The target is a calcium-binding protein from a Chloroflexaceae bacterium.

Target sequence: MSEGGSRLYGGAGDDSFFLGTGDRIVGGAGDDLIFAGVGGDNVITGGSGADEFWIANAETPLQPNTITDFTVGEDVIGIGIVGTSFGDLALSEADGTTAIALGGNTLALLLGVPVSSLSATNFVFA

Starting binder sequence: SEKEVTVYIRLDPSITEKALLIWARQVKKKGKPKITVVLGSPENTEEDAKKMKKLAEKALKKVEKE

In silico complex, binder last:
């Protein structure tokens, strides 16, 4: 059965992904760099290793991205919007899932991550 | 040390120079990259892959001088 968007598998090695709208990816082993597209609605599994999830790049996404396995202390969330810092983010939690928002727009959902486990150290800004 | 980087793309018109430059800076931190572009969707063509490889190499060259 075919679904919207693409399914991408990185396997072993440090891989880079430039996603569009509605993609499903598994980074696999290695330290992966994952860039979500403006359309959003991507479902991202980083896998093992220290992964970087760049969930907003120049613009906020039209739909939230979902990260299924963010590992606090190992993985980081990247935000590449000029002039943005951790203090500009609104972090909230529902049903064990953290929502990350900027300016009223939800950028990503971190499944199974309590908001209390996150701090500025989990984010990188460019 | 030299490190092979495989770039998986689903080509989207919204790929920005900003994202490419961020990517290039992060890749540079991990070593000397060797770029292989893999098409992430049947909708992407070999021409798309060539364009992406040129963009990736341009971004890497630009950050090399930083």
């Amino acid at each position: 059965m075919s679904e919207g968007g693409s399914r991408l598998y990185g396997g072993a090695g440090d891989d880079s992904f430039f996603l569009g709208t509605g993609d499903r990816i598994v980074g696999g082993a290695g330290d992966d760099l994952i860039f979500a597209g403006v359309g959003g609605d991507n479902v991202i599994t980083g896998g093992s290793g220290a992964d970087e999830f760049w969930i907003a790049n120049a613009e906020t996404p039209l739909q939230p991205n979902t990260i299924t396995d963010f590992t606090v202390g190992e993985d980081v969330i990247g935000i590449g919007i000029v002039g943005t810092s951790f203090g500009d983010l609104a972090l909230s939690e529902a049903d064990g899932t953290t929502a990350i928002a900027l300016g009223g727009n939800t950028l990503a959902l971190l499944l199974g991550v309590p908001v209390s486990s996150l701090s500025a150290t989990n984010f990188v800004f460019a | 040390s030299e490190k092979e980087v495989t770039v998986y793309i689903r080509l989207d018109p919204s790929i920005t120079e900003k994202a490419l430059l961020i990517w290039a800076r992060q890749v540079k931190k991990k070593g000397k990259p060797k770029i292989t572009v893999v098409l992430g969707s049947p909708e992407n063509t070999e021409e798309d892959a060539k364009k992406m490889k040129k963009l990736a190499e341009k971004a890497l060259k630009k950050v090399e001088k930083e």

All structures and effects on binding described here are computed predictions, not experimental measurements.

The first mutant, L39P, ranks about level with the parent sequence. Neither leucine nor proline at this binder loop position keeps a stable contact with the target, so the more rigid residue neither adds nor removes an interaction. The mutation is not retained.

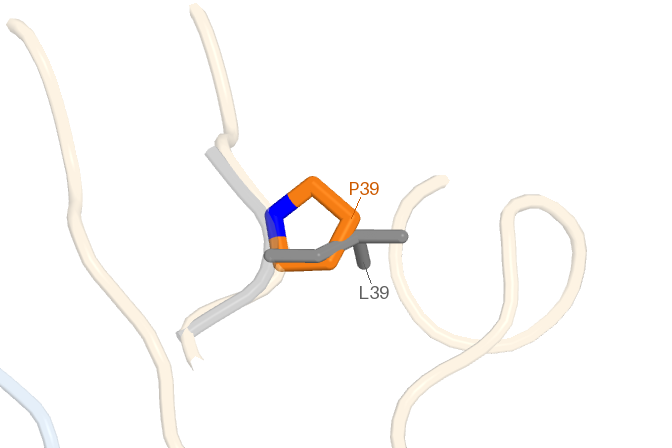
L39P in close-up, with the old side chain gray and the new one orange; target residues, blue in the close-ups, are too distant to appear here. Dashes in these pictures mark polar contacts in a single prediction; the discussion ignores those that don't recur across predictions.

E4K leaves predicted affinity essentially unchanged. Binder Glu4, in the first strand, only grazes target Asp14, and lysine does the same. A positive charge might seem to suit an aspartate neighbor, but no salt bridge forms, and the parent sequence is kept.

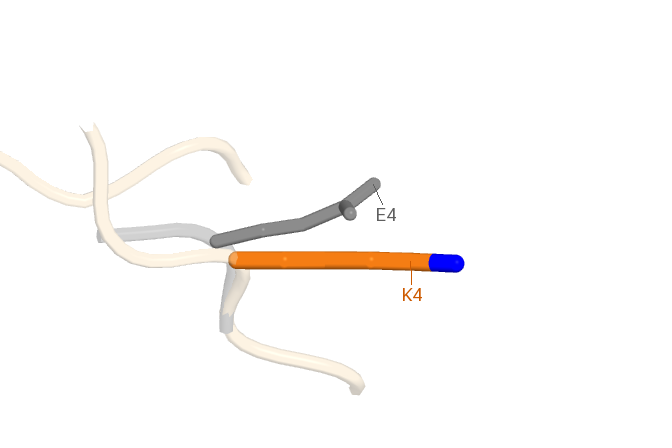
The E4K site, with no target residue near enough to draw.

With E4H, the modelled interface again neither improves nor deteriorates. Histidine makes the same marginal contact with target Asp14. Acidic, basic and aromatic side chains thus fare alike, which suggests that binder position 4 contributes little, and Glu4 stays.

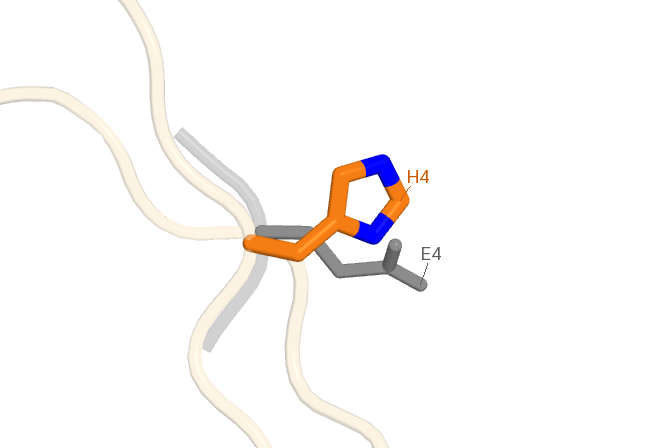
The E4H mutation, shown without target residues because none lies close enough.

I15F is predicted to diminish binding. Binder Ile15, in the loop after the first strand, rests against target Phe18, and the larger phenylalanine reaches no additional partner. Nearby, binder Asp12 gains hydrogen bonds to target Thr21, but binder Lys18 loses its contacts with target Gly80 and Ala126, and binder Gln26 loses its hydrogen bond to target Glu52. The ring may be hard to accommodate without disturbing the adjacent helix. Ile15 is kept.

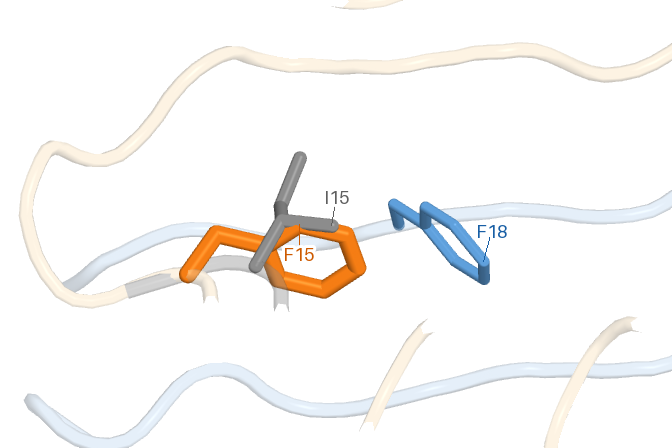
I15F beside target Phe18.

The I22W mutant also ranks worse. From the first helix, binder Ile22 contacts target Phe35, Trp54 and Ala126, and tryptophan extends this patch to Asn57 and Gly80. A salt bridge also appears between binder Lys30 and target Glu52. On the first strand, however, binder Val7 parts from target Phe18 and binder Tyr8 from target Gly10. The bulky indole may alter how the binder sits, although the contacts alone do not establish the cause. The mutation is discarded.

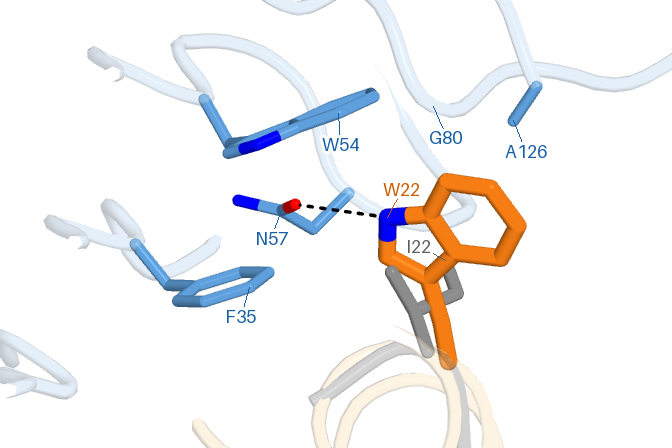
I22W with target Phe35, Trp54, Asn57, Gly80 and Ala126, the old binder overlaid on the new pose.

For A19Y, predicted affinity is lower. Binder Ala19, in the first helix, touches only target Asn57, whereas tyrosine also meets target Phe18 and Phe35 and hydrogen-bonds to the Phe35 backbone. In exchange, binder Lys18 leaves target Gly80, and the bond from binder Gln26 to target Glu52 breaks. A plausible reading is that the ring is too large for this site, despite its extra contacts. The parent sequence stands.

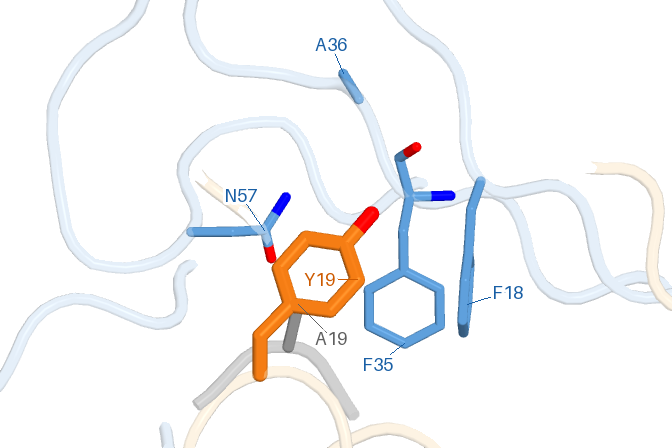
A19Y among target Phe18, Phe35, Ala36 and Asn57.

K18A brings no appreciable predicted gain or loss. Binder Lys18, in the same helix, lies against target Ala58 and Gly80 and hydrogen-bonds to the backbone of Ala126, while alanine retains only a faint contact with Ala58. Binder Ile22 takes up contact with target Gly80, and binder Ser14 with target Gly37. The lysine's interactions appear dispensable or easily offset, but the mutation offers no advantage and is not adopted.

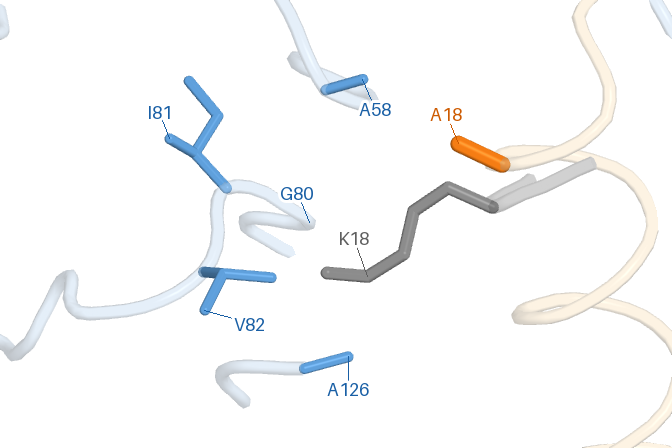
K18A near target Ala58, Gly80, Ile81, Val82 and Ala126.

The modelled interface improves with A19N. Asparagine preserves the contact with target Asn57 and adds one with target Phe18, and the binder settles into a different position. Binder Arg10 now reaches target Leu19, binder Asp12 hydrogen-bonds to target Thr21, and binder Ser14 meets target Gly37. The contacts of binder Val7 with target Phe18 and of binder Tyr8 with target Gly10 disappear, as in I22W, so their loss need not be harmful. Tyrosine at position 19 also reaches Phe18, so the benefit more likely comes from a modest polar side chain that fits between this ring and the target's Asn57 loop. This mutant becomes the parent sequence.

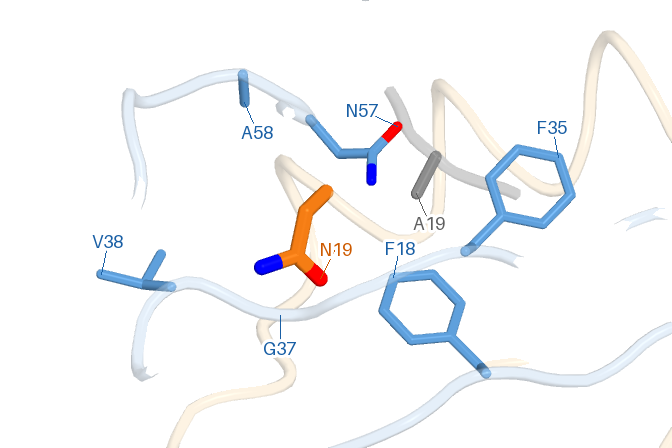
A19N surrounded by target Phe18, Phe35, Gly37, Val38, Asn57 and Ala58.

Combining K28L with L39P gives a predicted gain. Binder position 28, in the first helix, has no persistent target contact as either lysine or leucine, and proline at position 39 gives up a slight contact with target Ser6. The differences lie elsewhere: binder Arg10 gains a hydrogen bond to the backbone of target Ser6 and a contact with Gly20, and binder Asp12 bonds to the backbone of target Thr21. Binder Ser14 meanwhile releases target Gly37 and Val38. The effect is presumably indirect. L39P was neutral in an earlier background and K28L is not tested alone, so neither can be credited separately. Both are carried forward.

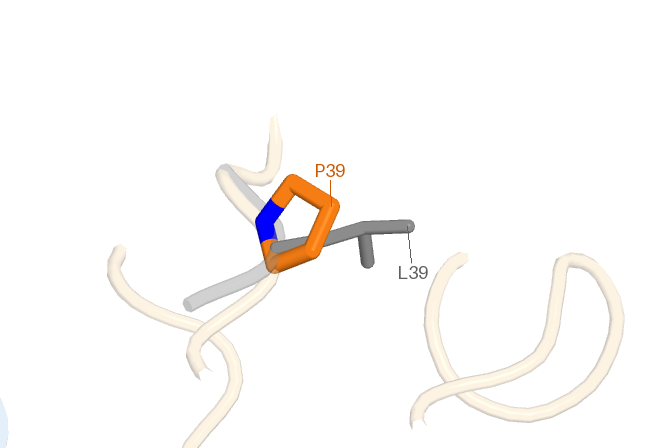
The L39P site of the double mutant, with no target residue within drawing range.

V7T is predicted to boost binding. In the parent sequence, binder Val7 lies against target Ser16, where the binder's first strand pairs with a target strand. Threonine keeps that contact and adds a hydrogen bond to the serine. It has nearly the shape of valine and is similarly suited to a strand, so it probably supplies a polar partner at little steric cost. Contacts also form between binder Val5 and target Asp15, and between binder Val27 and target Leu33. Thr7 joins the parent sequence.

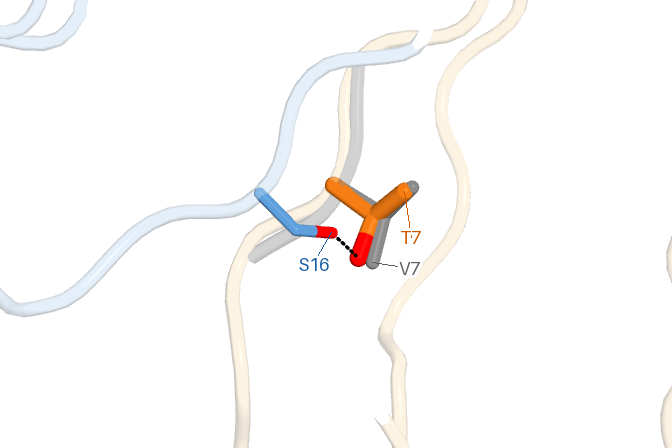
V7T next to target Ser16.

I9F produces a large predicted loss. Both isoleucine and phenylalanine at this position in the binder's first strand contact target Phe18. With the larger residue, however, binder Asn19 loses Phe18, binder Arg10 loses target Gly20, and binder Val5 loses target Asp15. New contacts from binder Thr7 to target Phe17 and from binder Tyr8 to target Asp15 do not compensate. The space around target Phe18 seems to suit a branched aliphatic side chain much better than another ring, and Ile9 is retained.

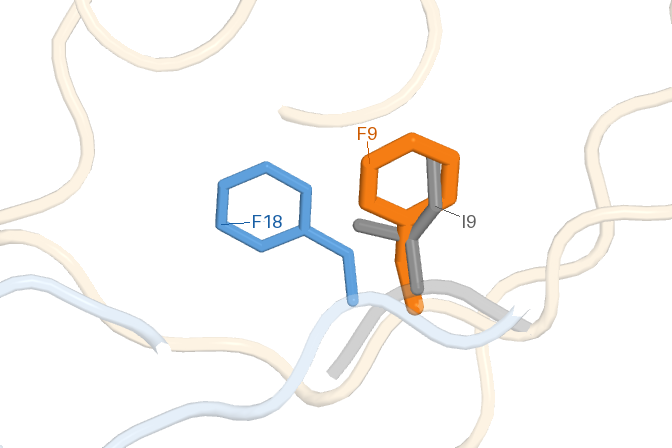
I9F against target Phe18.

The Q26R mutant ranks much like the parent sequence. Binder Gln26, in the first helix, lies across target Phe35 and Trp54. Arginine maintains these contacts, reaches target Leu33 and forms a salt bridge with target Glu52. The added pairing brings no net benefit, perhaps because exposed charges are already well solvated, and Gln26 remains.

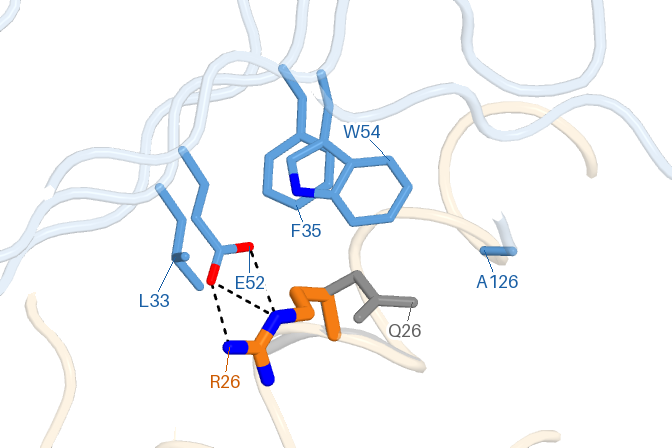
Q26R with target Leu33, Phe35, Glu52, Trp54 and Ala126.

The modelled interface deteriorates with E43W. Neither glutamate nor tryptophan engages the target consistently from this binder loop, yet binder Arg10 loses its hydrogen bond to the backbone of target Ser6 and its contact with Gly20. These same interactions appeared with K28L and L39P, which hints that they matter, though how position 43 affects them is unclear. The mutation is dropped.

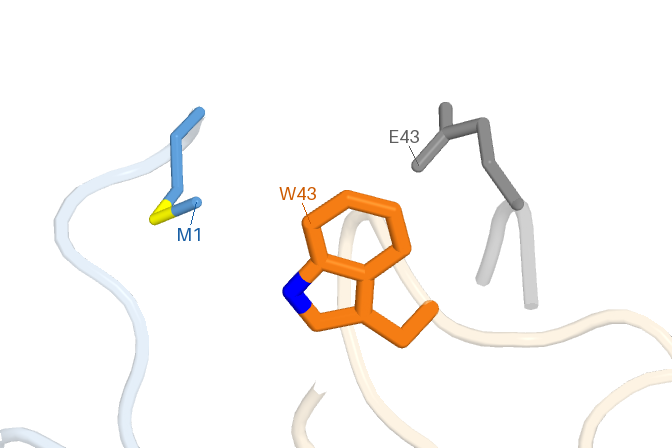
E43W and target Met1, with the old binder superimposed on the new pose.

Predicted affinity falls with R10E. Binder Arg10, in the first strand, stretches across target Gly5, Leu8, Leu19 and Gly20, hydrogen-bonds to the Ser6 backbone and forms a salt bridge with Asp23. Glutamate preserves the backbone pairing with target Phe18 and bonds to Ser6, but no longer reaches Gly5 or Leu8. It also places a negative charge beside target Asp23. Shorter reach and repulsion in place of attraction probably both contribute, and Arg10 is kept.

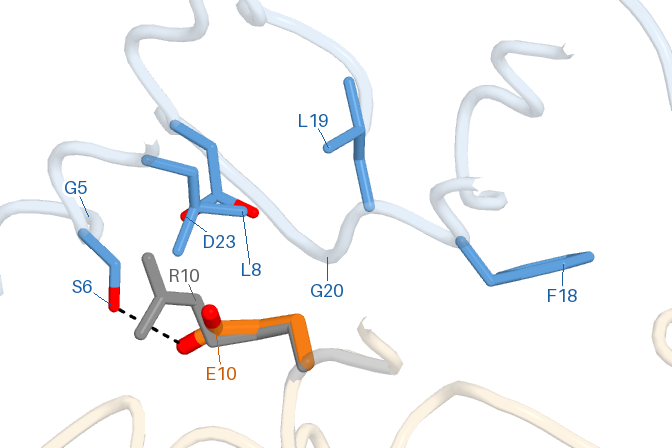
R10E among target Gly5, Ser6, Leu8, Phe18, Leu19, Gly20 and Asp23.

The mutant carrying T7S and R10H ranks worse. Binder Ser7 still hydrogen-bonds to target Ser16 but lacks threonine's close packing. Binder His10 hydrogen-bonds to target Ser6 and Asp23, without the salt bridge or the contacts with Gly5, Leu8 and Gly20. Binder Val27 also loses target Leu33, and binder Tyr8 replaces binder Val38 against target Leu8. Both new side chains are shorter or smaller, and either or both could account for the result. Neither is adopted.

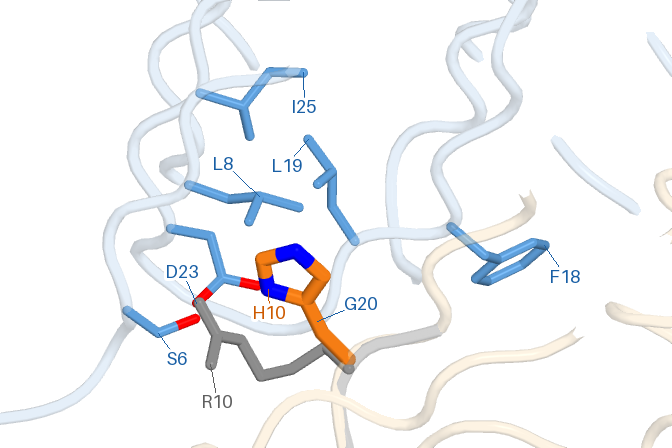
R10H in the double mutant, with target Ser6, Leu8, Phe18, Leu19, Gly20, Asp23 and Ile25.

When T7V is paired with I9F, predicted affinity is far lower. Binder Val7 cannot make the side-chain hydrogen bond to target Ser16 and contacts target Phe18 instead, while binder Phe9 only brushes that ring. Binder Arg10 loses its hold on target Ser6 and Gly20, and binder Asp12 loses its bond to the backbone of target Thr21. I9F alone causes a large predicted loss, and restoring valine does not rescue it. The parent sequence is unchanged.

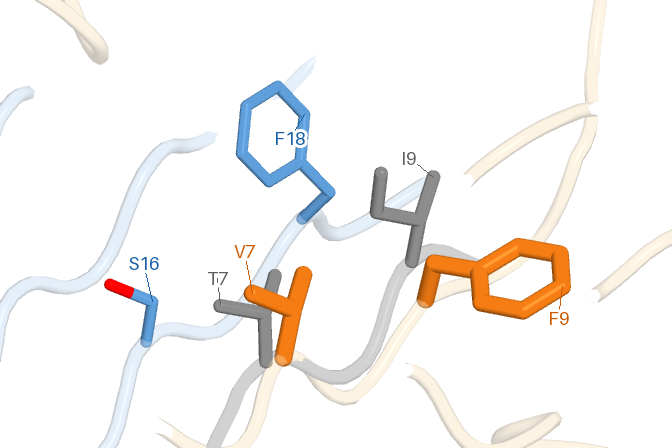
T7V and I9F beside target Ser16 and Phe18.

The best design carries V7T, A19N, K28L and L39P. It ranks far better than the starting binder, and its interface is predicted with confidence.

Final binder sequence: SEKEVTTYIRLDPSITEKNLLIWARQVLKKGKPKITVVPGSPENTEEDAKKMKKLAEKALKKVEKE

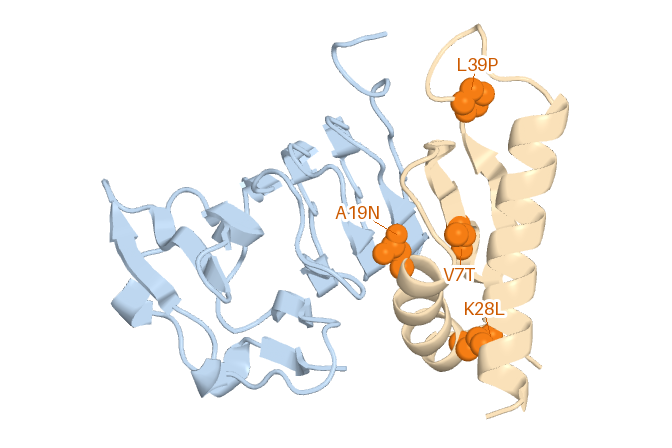
The final complex, with the target pale blue, the binder pale orange and the side chains that differ from the start as orange spheres.

The predictions favor a binder that pairs a strand with target residues Ser16 to Phe18 and lays a helix over the neighboring hydrophobic surface. Binder Thr6, Tyr8 and Arg10 supply the backbone hydrogen bonds. Position 7 does best with threonine, which both contacts and hydrogen-bonds to target Ser16, and position 10 with a long, positive side chain that reaches target Asp23 and the loop around Ser6. Binder Lys3 pairs with target Asp14, and binder Asp12 bonds to target Thr21.

Target Phe18 is the center of the modelled interface, enclosed by binder Ile9, Ile15, Asn19, Leu20 and Trp23. Branched aliphatic residues are preferred at positions 9 and 15, and a compact polar residue at 19, where it bonds to the backbone of target Asn57. Further along the helix, binder Ile22, Trp23, Gln26 and Val27 together cover target Leu33, Phe35 and Trp54. Binder positions 4, 18 and 26 tolerate the changes tried, while Leu28 and Pro39 are favored as a pair without direct contact. The predictions argue against large aromatic replacements at binder positions 9, 15, 19, 22 and 43, above all at 9, and against a negative charge facing target Asp23.